The target surface that this minibinder covers is built from helices and their neighboring loops, with a stretch of small and nonpolar side chains bordered by aromatic and charged ones. It belongs to a bacterial sensory transduction regulator from Selenomonadaceae, possibly just one domain of the protein.

Target sequence: MGLFDGFRGDEDPQATSIHSAIKAELDKHEWNYEESEGREEGQEGTYFYMRNELENDAPVTVVIAIREHADADGFIKIKIYDIAYLPEDGDRAALLTKINEWNAGFRYVKFCLDRDQDVVADIDLPLDLHKGVFRPENVMSMMALGMHIVENVFDDLMELCVRGHKSRPQES

Starting binder, 66 residues: DDDDDDDRRRRPRIFFLIMGLRLEGSDMDEDELNQYILNVLISNYGMSEEEAEEALQEFKEEEEEN

Here is the predicted structure of the unmutated complex.
Amino acid sequence: MGLFDGFRGDEDPQATSIHSAIKAELDKHEWNYEESEGREEGQEGTYFYMRNELENDAPVTVVIAIREHADADGFIKIKIYDIAYLPEDGDRAALLTKINEWNAGFRYVKFCLDRDQDVVADIDLPLDLHKGVFRPENVMSMMALGMHIVENVFDDLMELCVRGHKSRPQES
Amino acid sequence: DDDDDDDRRRRPRIFFLIMGLRLEGSDMDEDELNQYILNVLISNYGMSEEEAEEALQEFKEEEEEN
């Protein structure tokens, strides 16, 4: 799939179609976003970045990463970050216990404490490129669900963490 | 508060939220799922009960068309 178009070198009709379909949905619903391309090994694909606010005014960053490799199954990753970080004197065990509880209860959203002590939320959506069926509404719905779930746990996060990003704490 | 002067700008976002909530609660029966969605719309988005029911009804009508 897409192999015969890879010869042209300057466009991949399948990859362009998925990126363009998501872009059309974002534009239709008046989302503000920035686009970029990842060209580093292991980071190939296209990206939409959105700085957004939860209903409680907490700022977060949402990324939609589209992995459309010619020789691999595609997937879309939705990541919500800049949510919170564990301070150096924070209770890591209590936080990981909460994260485990959330991950056991939520169907699509997974929380994780990364090695920079940032709490992030991820949703991965597999693509079935062989059928040619892609519904950009599913990306939009998972993004909305992810933001809602992050908001839903936010007060519990603030009992254990500091909002924002460790190297860039909440501006005030 | 129940000020609703910006409801039109939030409708597309609410549509996708409802879609996501239905997937999240896909193992609930229909009545439980509807109540779950209504509660989120009222509690998290400040809708009246009537507004939330209207939003859910609009979602169901659009889903049937697609």

The structures and binding outcomes described here are all predictions, with no experimental measurements behind them.

The binder's first helix supplies most of the starting interface, running from target H29 past S141 and L145 to R107. The second helix reaches target H148 and E55. Every mutation is in the binder, and each design is built from and compared with the current lead, initially the starting sequence.

The first design pairs F16M with S26W. F16, in the first helix, rests against target H29, E137, M140 and S141, while loop residue S26 grazes target R107. Computed binding goes down sharply. M16 keeps only H29 and M140, W26 leans on R107, and binder L23 loses its backbone hydrogen bond to R107. Losing the broad phenyl ring may matter, but neither mutation is tested alone.

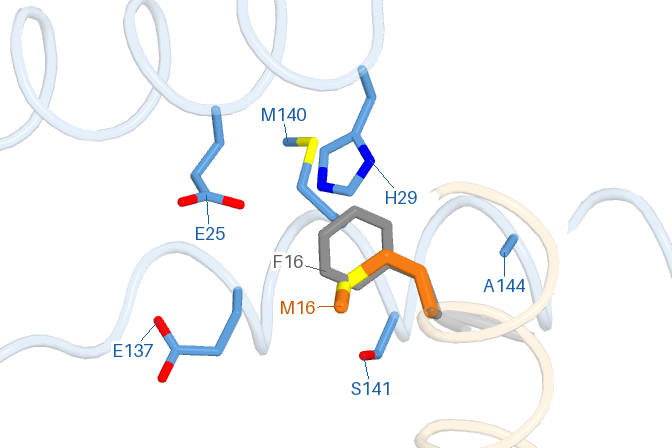
F16M near target H29, E137, M140 and S141, with the old side chain gray, the new one orange and target residues blue. These views use one predicted model apiece and draw its polar contacts as dashes; only those that persist from model to model count as bonds in the text.

L23E puts a charge where leucine contacts target Y108 and M142. The change is predicted to be tolerated, and the current lead stays. Glutamate keeps both contacts and hydrogen bonds to Y108, perhaps offsetting the cost of partly shielding its charge from water.

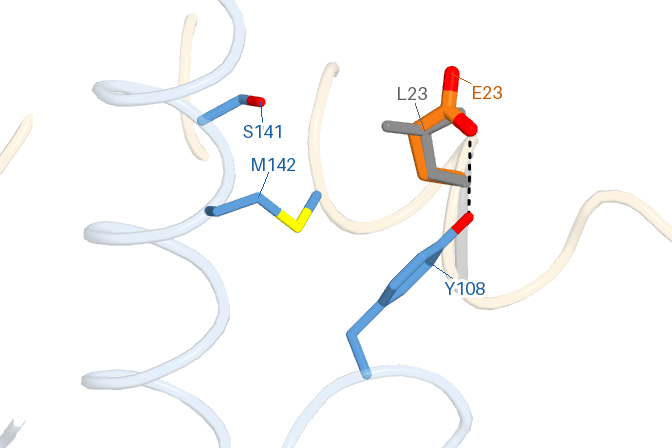
L23E beside target Y108, S141 and M142.

E24R reverses a charge late in the first helix, where glutamate touches target F106, R107 and L145 and makes backbone-mediated hydrogen bonds with R107. The predicted loss is large, and the binder can no longer be placed reliably. Repulsion between the new arginine and R107 is a plausible cause.

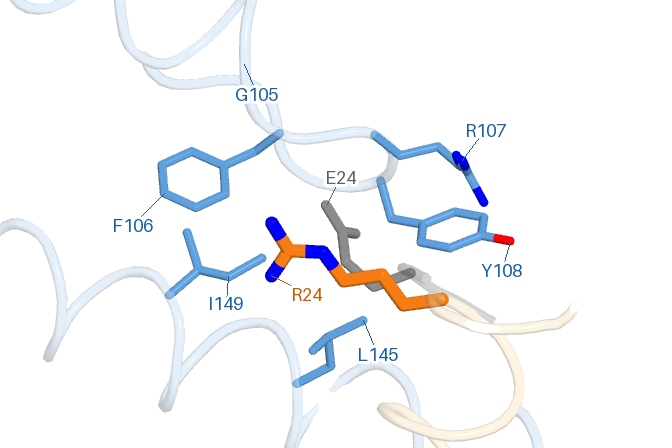
E24R with target F106, R107 and L145.

G20W installs the largest side chain where a first-helix glycine lightly brushes target S141, M142 and L145. The calculation strongly disfavors it and finds no dependable binding arrangement. Glycine probably lets the helix approach so closely that an indole ring has no room.

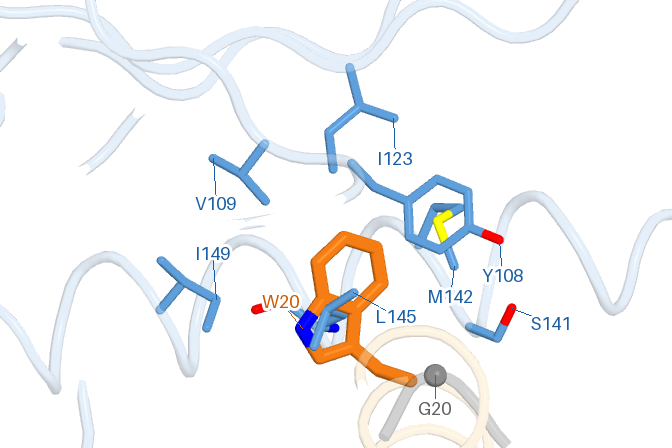
G20W overlaid on the earlier pose, near target S141, M142 and L145.

G20Q changes the same glycine, together with N44H in the second helix, where asparagine skims target E55 and H148. Predicted affinity is far lower, and the binder's position becomes uncertain. Crowding at position 20 could again be responsible, although N44H may contribute.

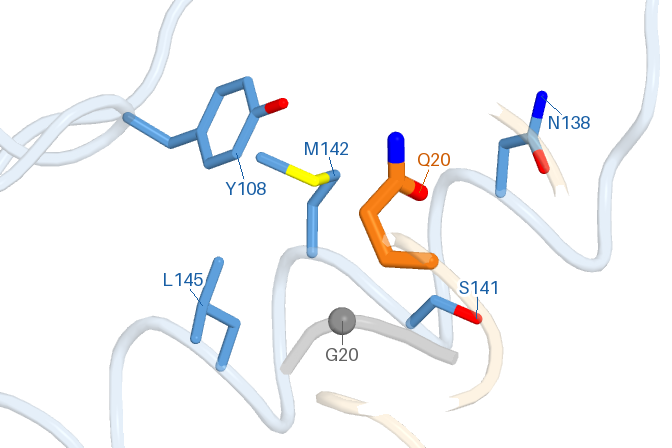
G20Q among target S141, M142 and L145.

The next design combines G20M with L17S, replacing a leucine that lies against target A144 and H148. The pair is predicted to be very damaging, and no trustworthy complex emerges. It may both overfill the space at position 20 and remove useful nonpolar surface at 17.

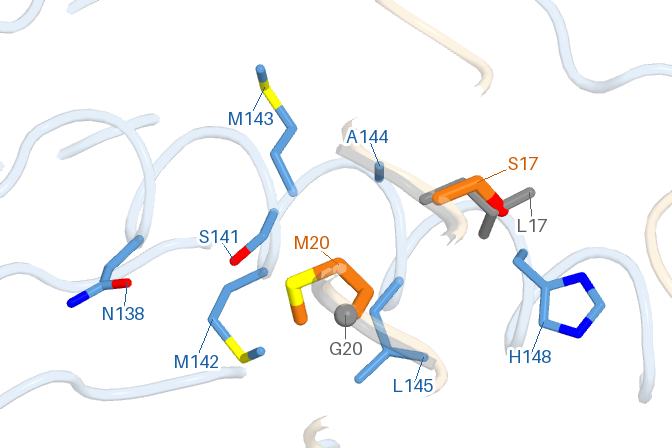
G20M and L17S overlaid on the earlier pose, with target S141, A144, L145 and H148.

L23M revisits the leucine beside target Y108 and M142. Computed binding is essentially unchanged, so leucine stays. Methionine preserves those contacts and the backbone hydrogen bond to target R107, as might be expected of a flexible nonpolar chain of similar size.

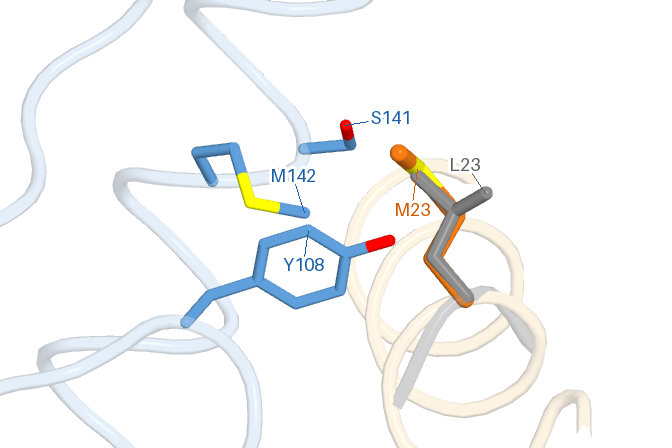
L23M next to target Y108, S141 and M142.

L21F enlarges a first-helix residue that only just reaches target L145 and H148. A large predicted loss follows. The ring engages both more fully, but binder L23 loses its hydrogen bond to target R107, and binder E24 its contact with target F106. Extra bulk here may disturb the fit a helical turn away.

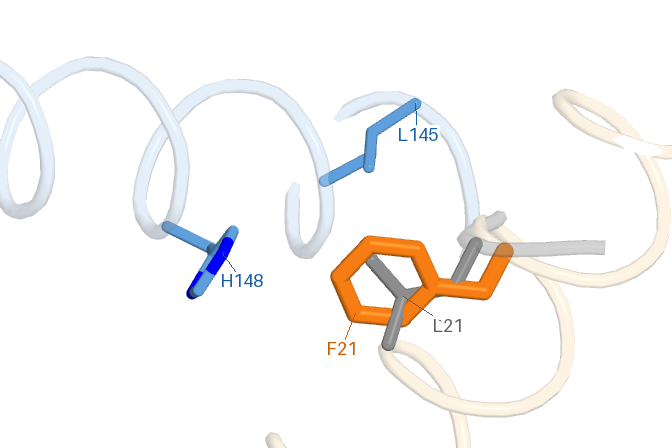
L21F facing target L145 and H148.

P12I replaces a first-helix proline touching target H29, while G20A adds a methyl group facing target S141, M142 and L145. Predicted affinity is about the same, and neither is kept. I12 adds target W31, A20 presses on S141 and L145, and the binder shifts. Its R8, R10 and R13 gain contacts with target E30, E55 and E53, respectively, while its L23 lets go of target R107, Y108 and M142. Gains at one end of the helix seem to balance losses at the other.

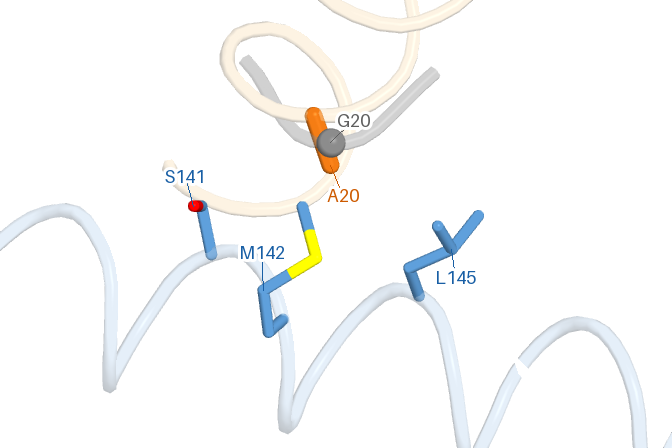
G20A with target S141, M142 and L145.

L23I moves the branch point of the side chain touching target Y108 and M142. Computed binding goes down. Both contacts survive, but the backbone hydrogen bond to target R107 does not. Unlike leucine, glutamate and methionine, isoleucine branches next to the backbone, which may suit this helical position less well.

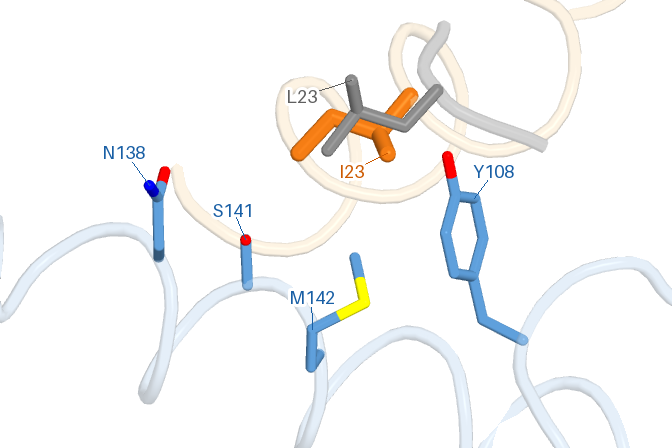
L23I near target Y108 and M142.

R13F and M19T arrive together in the first helix. R13 has only marginal contact with target A144, and M19 lies along target E137 and S141. Predicted affinity is higher, and this design becomes the current lead. F13 settles against target W31 and A144, T19 retains only S141, and binder F16 gains a backbone hydrogen bond to S141. Covering the nonpolar patch with a ring is an attractive explanation, though the two mutations' effects are not separated.

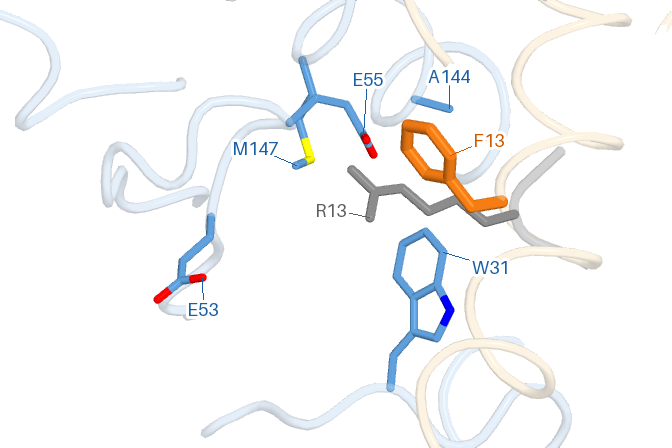
R13F with target W31, A144 and M147.

P12T exchanges the proline against target H29 for a small polar residue. The calculation is indifferent, and proline is retained. Threonine still touches H29, while binder D5 comes near the similarly charged target E30. The proline ring appears dispensable for this contact.

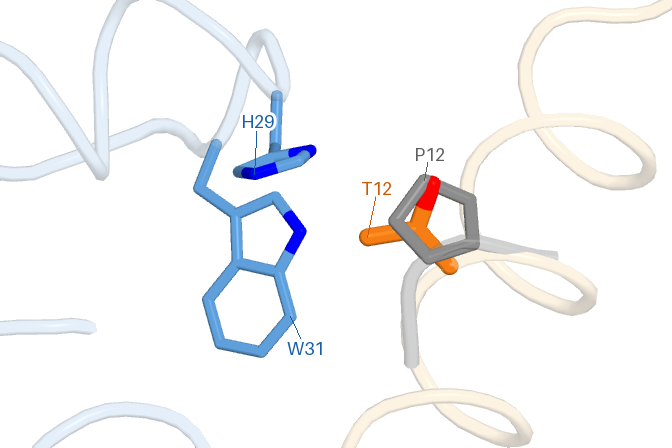
P12T beside target H29 and W31.

L17M alters the leucine on target A144 and H148, and G20N the glycine near target S141, M142 and L145. Computed binding falls steeply, leaving no well-defined placement. Because methionine is a fairly conservative replacement, crowding by asparagine is the likelier cause, but that remains an inference.

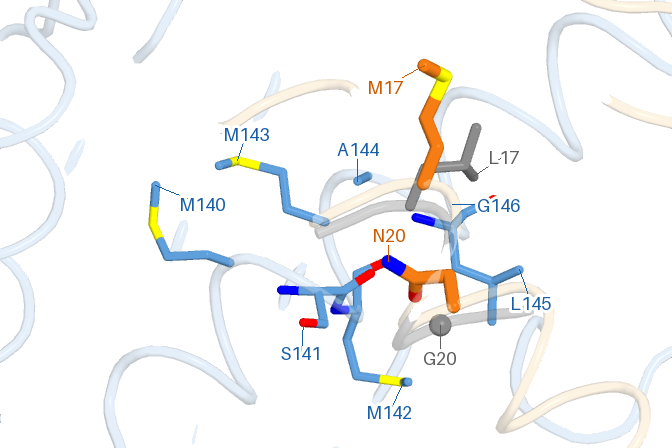
L17M and G20N overlaid on the earlier pose, near target S141, M142, A144 and L145.

F13I replaces the ring contacting target W31 and A144, while G20Y puts a ring at the glycine facing target S141, M142 and L145. This combination is strongly disfavored by the calculation, and its bound geometry is unresolved. Tyrosine probably crowds the site as tryptophan would, which obscures any effect of F13I.

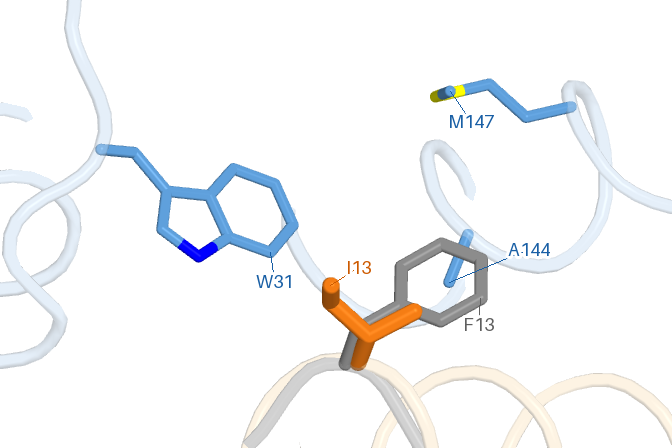
F13I overlaid on the earlier pose, with target W31, A144 and M147.

S26T modifies the loop serine near target R107, and Y45R replaces a second-helix tyrosine that touches target E55 and now hydrogen bonds to target H148. The result is a predicted loss. T26 remains peripheral, R45 trades the tyrosine's contacts for a salt bridge with target E151, and binder R10 loses its salt bridge to E55. The new ion pair apparently fails to repay what is given up, although S26T could share the blame.

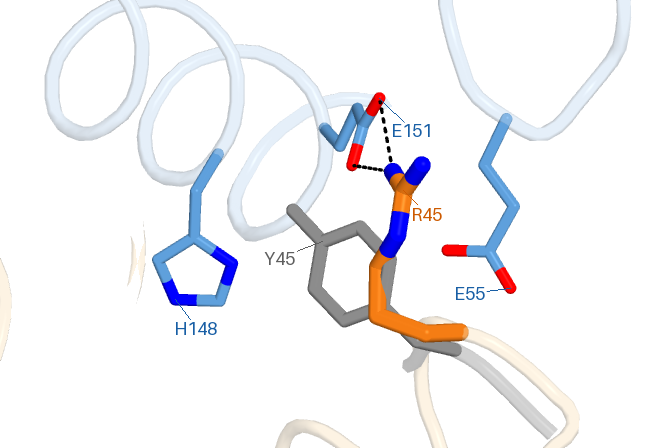
Y45R among target E55, H148 and E151.

L21A shortens the leucine that lightly touches target L145 and H148. Predicted affinity is much lower, with no reliable docking. Such sparse contacts do not explain the drop. Since phenylalanine also fares poorly, leucine's size may help support the binder's own fold or position its helix.

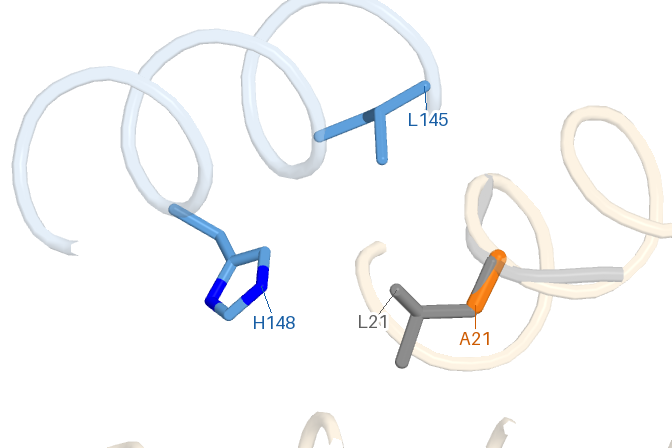
L21A opposite target L145 and H148.

T19R lengthens a residue whose target contact is S141. Computed binding goes up, and R19 joins F13 in the current lead. Arginine extends along target E137, N138 and S141, hydrogen bonding to the E137 backbone and to the other two. Binder R9 gains a backbone hydrogen bond to target W31, while binder F16 no longer nestles against S141. Arginine's reach and multiple donors probably outweigh its closeness to the positive target R135.

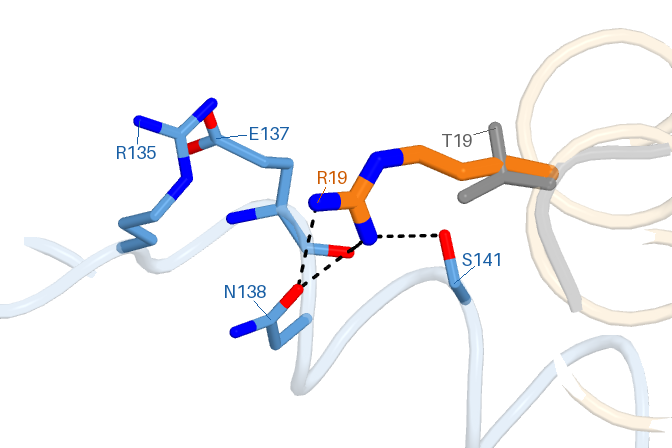
T19R with target R135, E137, N138 and S141.

R10K changes a first-helix arginine paired with target E55, and P12I the proline now touching target H29 and W31. Together they are predicted to be tolerated, but neither is carried forward. K10 has no stable partner, I12 touches only H29, and binder R9 loses its contacts with target E30 and W31. Binder F16 regains its fit against target S141, which may compensate, or the lost contacts may simply contribute little.

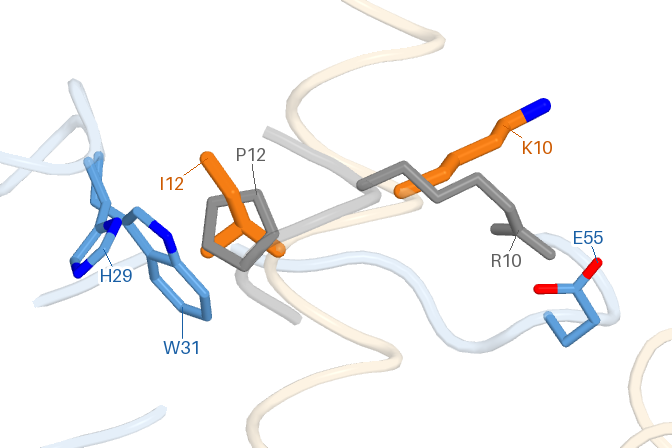
P12I and R10K near target H29, W31 and E55.

The best design overall carries R13F and M19R, the latter reached by way of threonine. Its computed binding is far better than that of the starting binder, and its interface is modelled with confidence.

Final sequence: DDDDDDDRRRRPFIFFLIRGLRLEGSDMDEDELNQYILNVLISNYGMSEEEAEEALQEFKEEEEEN

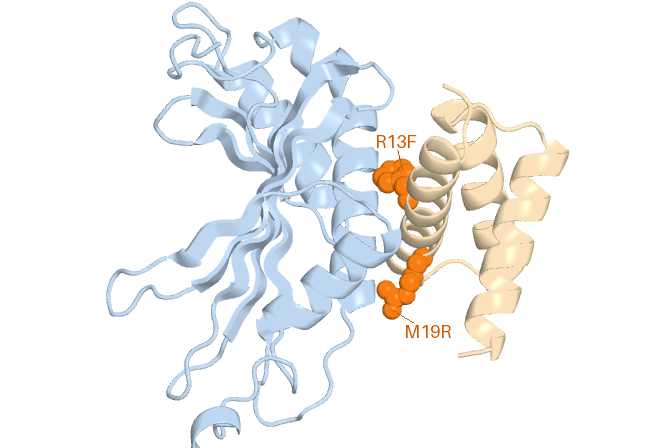
The final complex, with the target pale blue, the binder pale orange and side chains that differ from the start as orange spheres.

For this target, the predictions favor a closely seated helix with aromatic side chains at binder positions 13 and 16, covering target H29, W31, M140 and A144, and leucine at 17 against target A144 and H148. Support for those three comes from contacts and paired mutations. Single mutations more directly favor arginine at 19 for hydrogen bonding around target N138, leucine at 21, and glutamate over arginine at 24 beside target R107. Binder D27 also pairs with R107, while binder V40, N44 and Y45 gather around target H148. Binder position 12 allows variety, and 23 accepts leucine, methionine or glutamate.

The predictions argue against isoleucine at 23, against phenylalanine or alanine at 21 and, less certainly, against trading Y45 for arginine. Above all, they favor keeping position 20 tiny: glycine fits, alanine is tolerated in a design that shifts, and every design with anything larger there suffers a large predicted loss.